# Nanobody substitutions against a conserved cytoplasmic protein from Staphylococcaceae

The target, a conserved cytoplasmic protein from Staphylococcaceae: MNNEELESRLLLIKQSIDVLQEELAPNLKTKDLVLLRYGYNVDEIKQLNNYLFRLTTENKKITKSEIKSKLCEIRNLPEIPMGQVNDVLEGYRLTC

The starting nanobody, numbered sequentially along the chain: EVQLVESGGGLVQAGGSLRLSCVASGISLKDGFLAWYRQPPGNERDWVATIYQSMTLYADSVKGRFTVSRDNAKNTLYLQMNSLEPEDTATYYCWDLINQIWGQGTLVTVSS

Predicted complex (target, then binder):
């Protein structure tokens, strides 16, 4: 199977998951669904998980502002809508 | 109500081993960022180890001697402590990043 076929199959799978979620469970925001919905790649997910890992070593409270800032850095974007930040927090079940 | 309860502490001779447990109720430890901390007498709490899924991280002072693990069926976090030293004497706490809560702690005393 070549890369074009693989990408086509993956796109069809993602589109099918999106339709099922919208029709059957529109408010379901588990970690993998949120990451898939917003298009996080493997490197971005590793960076986010490593960041959360390091937070456990520092014994400090986390804020939405800090999470938003880190997501912008990870994704190399000047800004990320708070809706995405909230969805990521909910997917990881983080309380801020 | 969310609670973490540590157990398994006690008095042990240097070079010995202990296994600590942290049982969670009111939350699931599956997919959690979970840590062990310790507070030596008269000192601040120090980070010991963290686990997330299959990934683990250890403080340099315990690397190679301590192993953190999780049993999702029992909703329990473990800390296996081998080759214990008197400097490991502390109250050991589990920490859950998701809920930002501590357990009550379990005392480990390592005698020389």

None of these binders was made or assayed, so every structure and binding effect is a prediction.

## Round 1: S28T

As a result of S28T, predicted affinity held about level. The binder's Ser28, in CDR1, had no steady contact with the target, and threonine only grazed target Arg93. An extra methyl group at the periphery apparently offered little, and the starting design remained the parent.

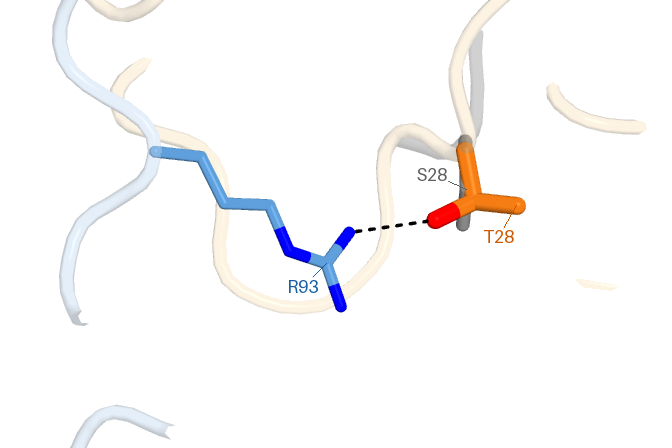
S28T beside target Arg93, with the old side chain gray, the new one orange and target residues blue. In every panel, a dashed line is a polar contact in that particular model; some don't hold up in repeat predictions, and the text doesn't count them.

## Round 2: A35P, Y52Q and L97P

With A35P, Y52Q and L97P, the predicted affinity for the target fell sharply, and no reliable binding pose emerged. In the parent, Ala35 brushed target Thr56, while Tyr52 in CDR2 hydrogen-bonded to target Lys31 and lay against Asn49 and Phe53. Leu97 in CDR3 rested on target Leu52, Thr56 and Leu94.

The prolines could have distorted the backbone, and glutamine lacks tyrosine's ring, but the three effects could not be separated. The parent was kept.

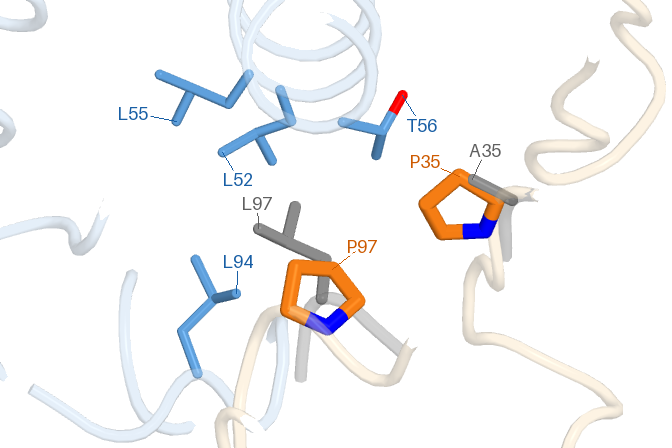
L97P and A35P overlaid on the parent's pose, with target Leu52, Leu55, Thr56 and Leu94.

## Round 3: L97Y

With L97Y, the binder was predicted to bind much less avidly, and the model could not place it with confidence. Leu97 had occupied a largely nonpolar patch formed by target Leu52, Thr56 and Leu94. Either tyrosine's bulk or its polar hydroxyl might have been the obstacle. Leucine stayed.

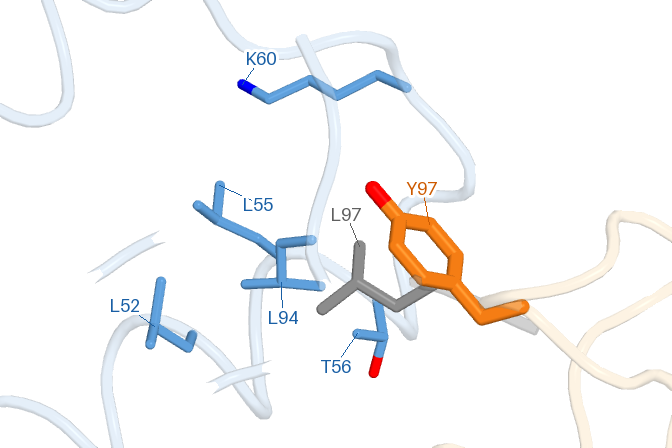
L97Y with target Leu52, Leu55, Thr56, Lys60 and Leu94.

## Round 4: Q53I, L97F and I98L

As a result of Q53I, L97F and I98L, predicted affinity increased. The binder's Phe97 kept all of leucine's partners and also reached target Leu55. Its Ile53, in CDR2, lost glutamine's faint contact with target Lys31. In CDR3, Leu98 settled against target Leu94, giving up isoleucine's contact with Arg93 and a backbone hydrogen bond with Thr95.

Fuller coverage of the nonpolar patch was a plausible explanation, although no substitution was tested alone. All three entered the new parent.

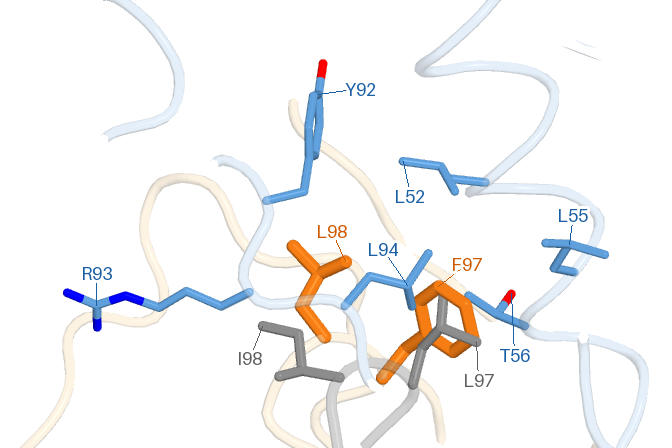
L97F and I98L with target Leu52, Leu55, Thr56, Tyr92, Arg93 and Leu94.

## Round 5: F97Y

With F97Y, the computed affinity fell steeply, leaving no dependable pose. Phe97 had sat among target Leu52, Leu55, Thr56 and Leu94, and tyrosine differs from it only by a hydroxyl. Together with round 3, this suggested that the site accepted a ring but had no room or hydrogen-bonding partner for a polar tip. Phenylalanine was retained.

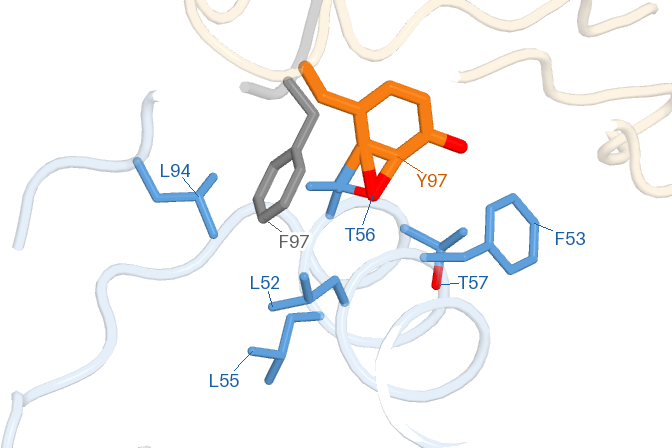
F97Y with target Leu52, Phe53, Leu55, Thr56, Thr57 and Leu94.

## Round 6: D31Y

With D31Y, the binder was expected to bind far less avidly, and its placement became uncertain. Asp31 in CDR1 had made no steady contact with the target, so lost contacts did not explain the result. The parent kept its aspartate.

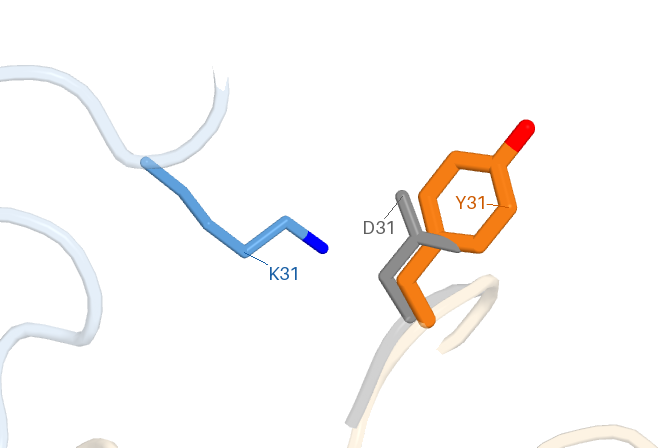
D31Y overlaid on the parent's pose, with target Lys31.

## Round 7: T50S

As a result of T50S, predicted affinity increased greatly. The binder's Thr50, in CDR2, had pressed against target Phe53 and Thr56 and hydrogen-bonded to the latter. Serine kept that bond and the Phe53 contact but no longer packed against Thr56. Elsewhere, the binder's Leu98 gained a backbone hydrogen bond to target Thr95.

Removing a methyl group while keeping the hydroxyl may have let the binder sit more comfortably against the target helix. This variant became the parent.

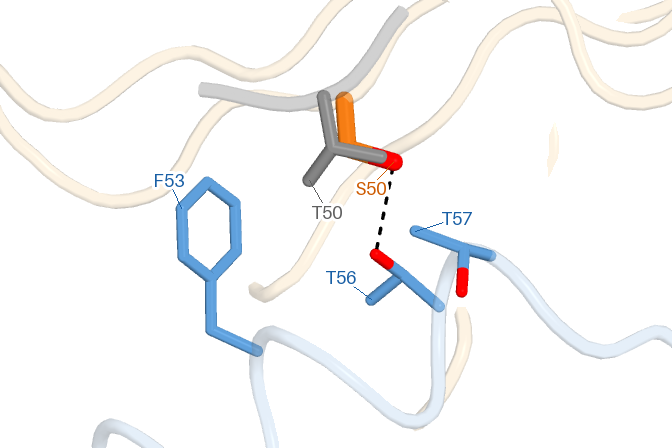
T50S with target Phe53, Thr56 and Thr57.

## Round 8: Y52L

With Y52L, the modelled affinity fell a long way. In this parent, Tyr52 hydrogen-bonded to target Asn49 and packed against both Asn49 and Phe53. Leucine kept only the Phe53 contact, and the binder's Leu98 also lost a backbone hydrogen bond with target Thr95. The site seemed to need tyrosine's reach and polar tip as well as its nonpolar surface, and Tyr52 stayed.

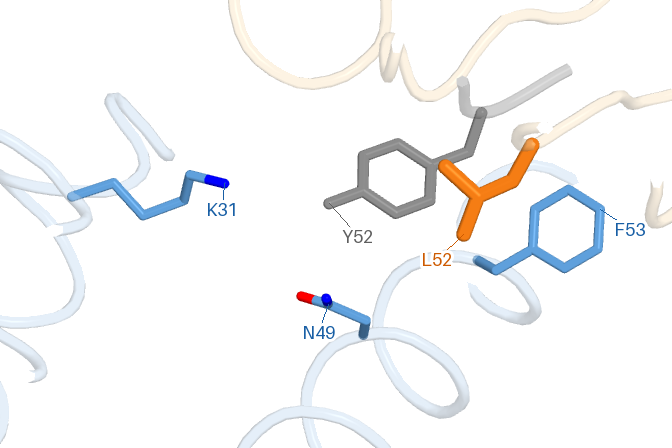
Y52L with target Lys31, Asn49 and Phe53.

## Round 9: Y52H, L98D and Q100Y

With Y52H, L98D and Q100Y, the binder was predicted to bind much less avidly, and no convincing pose was found. In the parent, Tyr52 engaged target Asn49 and Phe53, Leu98 lay on target Leu94 with its backbone bonded to Thr95, and Gln100 in CDR3 touched Thr95.

Histidine is shorter than tyrosine, aspartate put a charge beside a target leucine, and the new tyrosine added bulk. Any of these could have contributed, and none was carried forward.

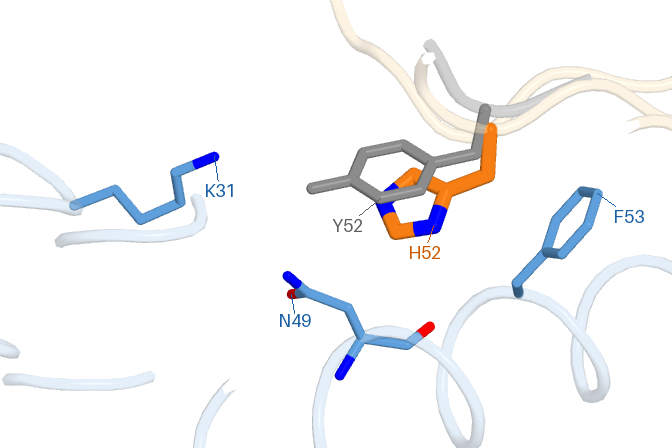
Y52H overlaid on the parent's pose, with target Lys31, Asn49 and Phe53.

## Round 10: S50Y

As a result of S50Y, predicted affinity decreased drastically, with no trustworthy pose. Ser50 had fitted against target Phe53 while hydrogen-bonding to Thr56. Tyrosine also has a hydroxyl, but carries it at the end of a large ring, which probably could not fit where even threonine had done worse than serine. Ser50 remained.

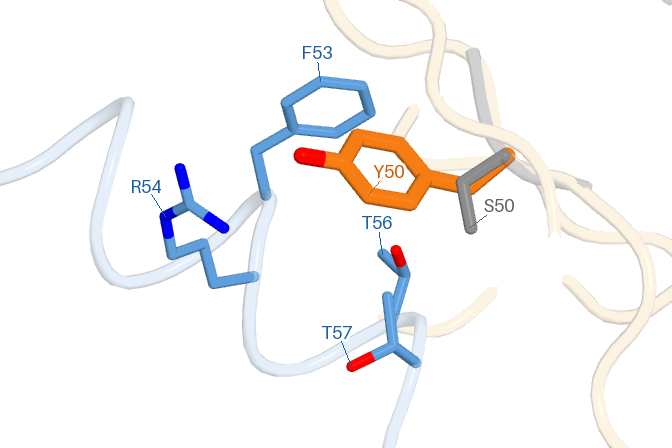
S50Y overlaid on the parent's pose, with target Phe53, Arg54, Thr56 and Thr57.

## Round 11: F97G

With F97G, the predicted affinity fell markedly. Phe97 had covered target Leu52, Leu55, Thr56 and Leu94, whereas glycine only skimmed Leu94. The binder's Phe33 picked up a contact with target Thr56, and its Tyr52 switched hydrogen-bond partners from target Asn49 to Lys31. These adjustments apparently could not make up for an emptied nonpolar site, and the parent stood.

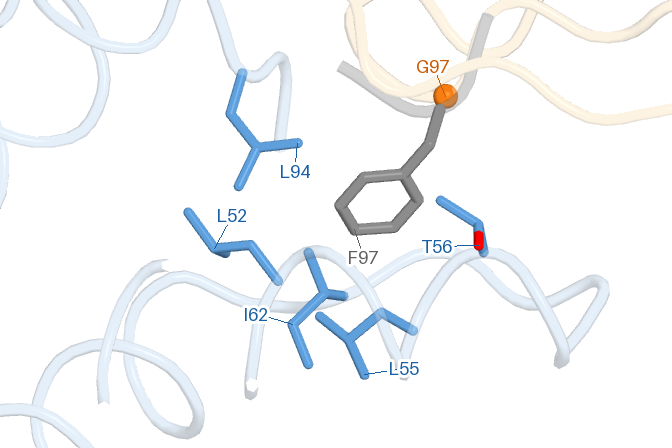
F97G with target Leu52, Leu55, Thr56, Ile62 and Leu94.

## Round 12: T56L

With T56L, the binder was expected to bind about as before. The binder's own Thr56, in CDR2, had only a glancing contact with target Phe53, as did leucine. Extra hydrophobic surface presumably did little because it remained largely outside the interface. The parent was unchanged.

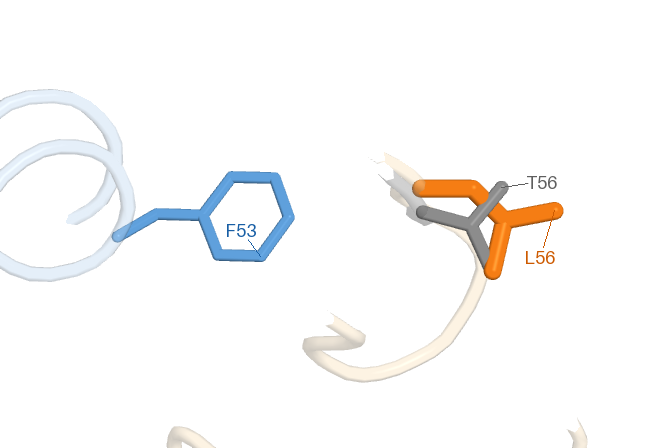
The binder's T56L substitution beside target Phe53.

## Round 13: L98N

As a result of L98N, predicted affinity increased. Asparagine preserved leucine's contact with target Leu94 and the backbone hydrogen bonds with Thr95, and added a hydrogen bond to the backbone of target Tyr92. A neutral amide seemed well suited to this stretch of accessible backbone.

The rest of the interface shifted too. The binder's Phe33 traded target Asn49 for Thr56, its Tyr52 bonded to Lys31 instead of Asn49, and its Phe97 lost contact with Leu52. The new bond therefore may not have been the whole explanation. This variant became the parent.

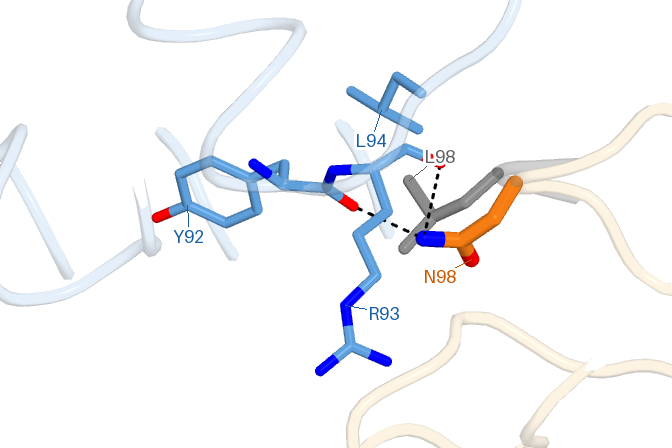
L98N with target Tyr92, Arg93 and Leu94.

## Round 14: N98D

With N98D, the computed affinity fell heavily, and the pose was no longer reliable. Aspartate has nearly the shape of asparagine but cannot donate a side-chain hydrogen bond, as Asn98 probably did to the backbone of target Tyr92. Since leucine had been tolerated without that bond, the likelier problem was a negative charge near target Leu94 and backbone carbonyls. Asn98 was kept.

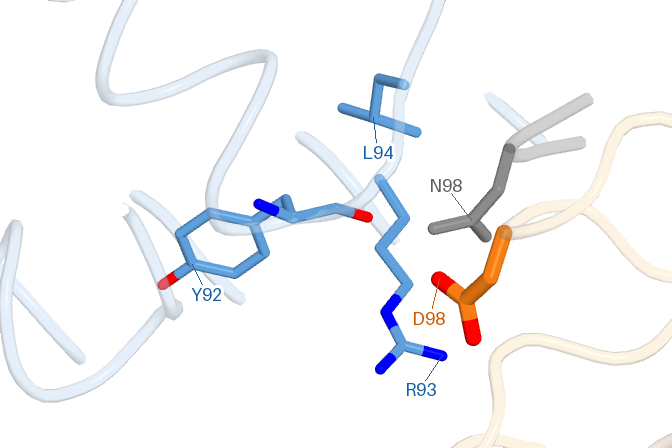
N98D with target Tyr92, Arg93 and Leu94.

## Round 15: F33P, M55P and F97A

With F33P, M55P and F97A, the binder was predicted to bind far less avidly. Phe33 in CDR1 had spanned target Leu52, Phe53, Thr56 and Tyr92, whereas proline reached only Leu94. In CDR2, Pro55 retained just a trace of methionine's contact with target Phe53. Ala97 lost phenylalanine's hold on target Leu55, Thr56, Ile62 and Leu94.

The binder's Asp31 gained a salt bridge with target Arg93, but its Lys30 came close to that same positive charge, and its Tyr37 and Tyr52 each lost a hydrogen bond. The combined loss of nonpolar packing probably dominated, and the parent was retained.

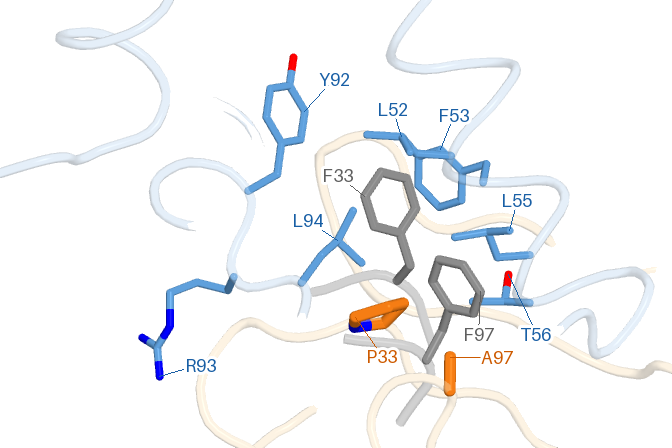
F33P and F97A with target Leu52, Phe53, Leu55, Thr56, Tyr92, Arg93 and Leu94.

## Round 16: L57E

As a result of L57E, predicted affinity held roughly steady. Like the binder's Leu57 in CDR2, glutamate lay against target Phe53, perhaps using its methylene groups while its charge faced solvent. New contacts from the binder's Met55 to target Asn50 and from its Trp95 to target Asn59 brought no clear benefit. Leucine stayed.

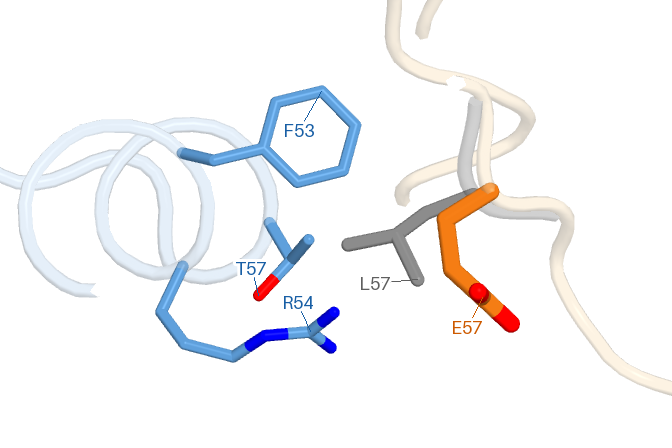
L57E with target Phe53, Arg54 and Thr57.

## Round 17: F33R, S50N and T56V

With F33R, S50N and T56V, the predicted affinity fell severely, and no credible pose remained. Arginine put a charge where Phe33 had met target Leu52, Phe53, Thr56 and Tyr92. Asparagine enlarged the small Ser50 side chain that had bonded to target Thr56, while valine replaced a binder threonine that scarcely reached target Phe53. The first two seemed the likelier causes, though neither was isolated. The parent was kept.

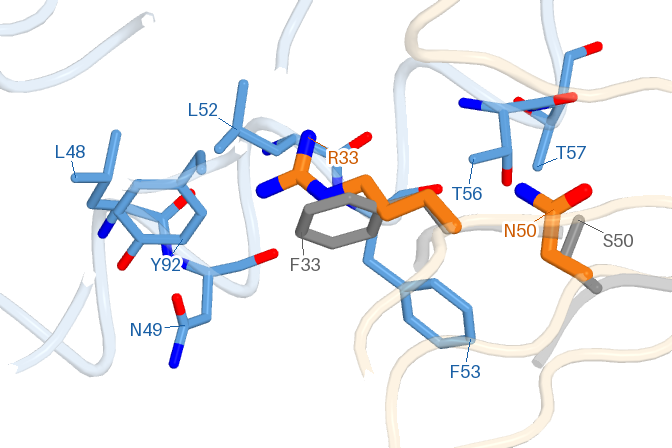
F33R and S50N overlaid on the parent's pose, with target residues including Leu52, Phe53, Thr56 and Tyr92.

## What the target wants from a binder

The best design was the round 13 variant, which differed from the start by T50S, Q53I, L97F and I98N. It had a confidently modelled interface and was predicted to bind far better than the starting nanobody.

Its sequence: EVQLVESGGGLVQAGGSLRLSCVASGISLKDGFLAWYRQPPGNERDWVASIYISMTLYADSVKGRFTVSRDNAKNTLYLQMNSLEPEDTATYYCWDFNNQIWGQGTLVTVSS

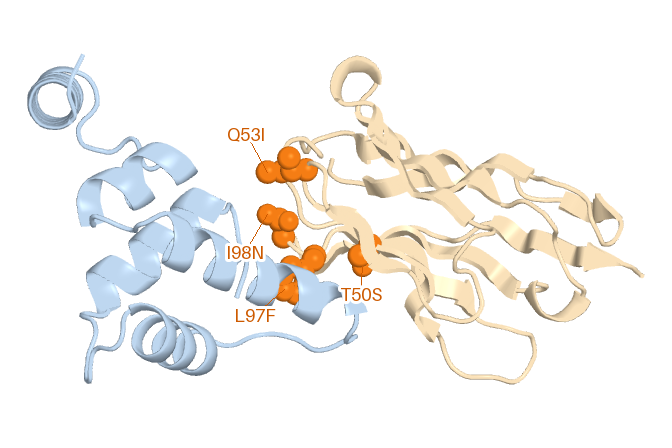
The final complex, with the target pale blue, the binder pale orange and the side chains that differ from the start as orange spheres.

The predictions favored nonpolar coverage of the target helix around Leu52, Phe53, Leu55 and Thr56, together with nearby Ile62, Tyr92 and Leu94. The binder's Phe33 and Phe97 supplied much of it, while its Met55 and Leu57 flanked target Phe53. Framework residues contributed too: Tyr37 hydrogen-bonded to the target backbone from Thr56 to Asn59, Trp47 lay on Thr57, and Trp102 on Asn59.

The favored polar groups were precisely placed. Binder position 50 did best with a small hydroxyl for target Thr56, position 52 with a tyrosine reaching Lys31 or Asn49, and position 98 with a neutral amide for the Tyr92 backbone, alongside main-chain bonds to Thr95. Binder positions 28, 56 and 57 tolerated the substitutions tried singly, without clear gain.

The predictions argued against tyrosine or glycine at binder position 97, bulk at 50, leucine at 52, a negative charge at 98 and, for reasons the contacts did not reveal, tyrosine at 31. Prolines and the replacement of Phe33 also fared badly, but were only tried alongside other substitutions.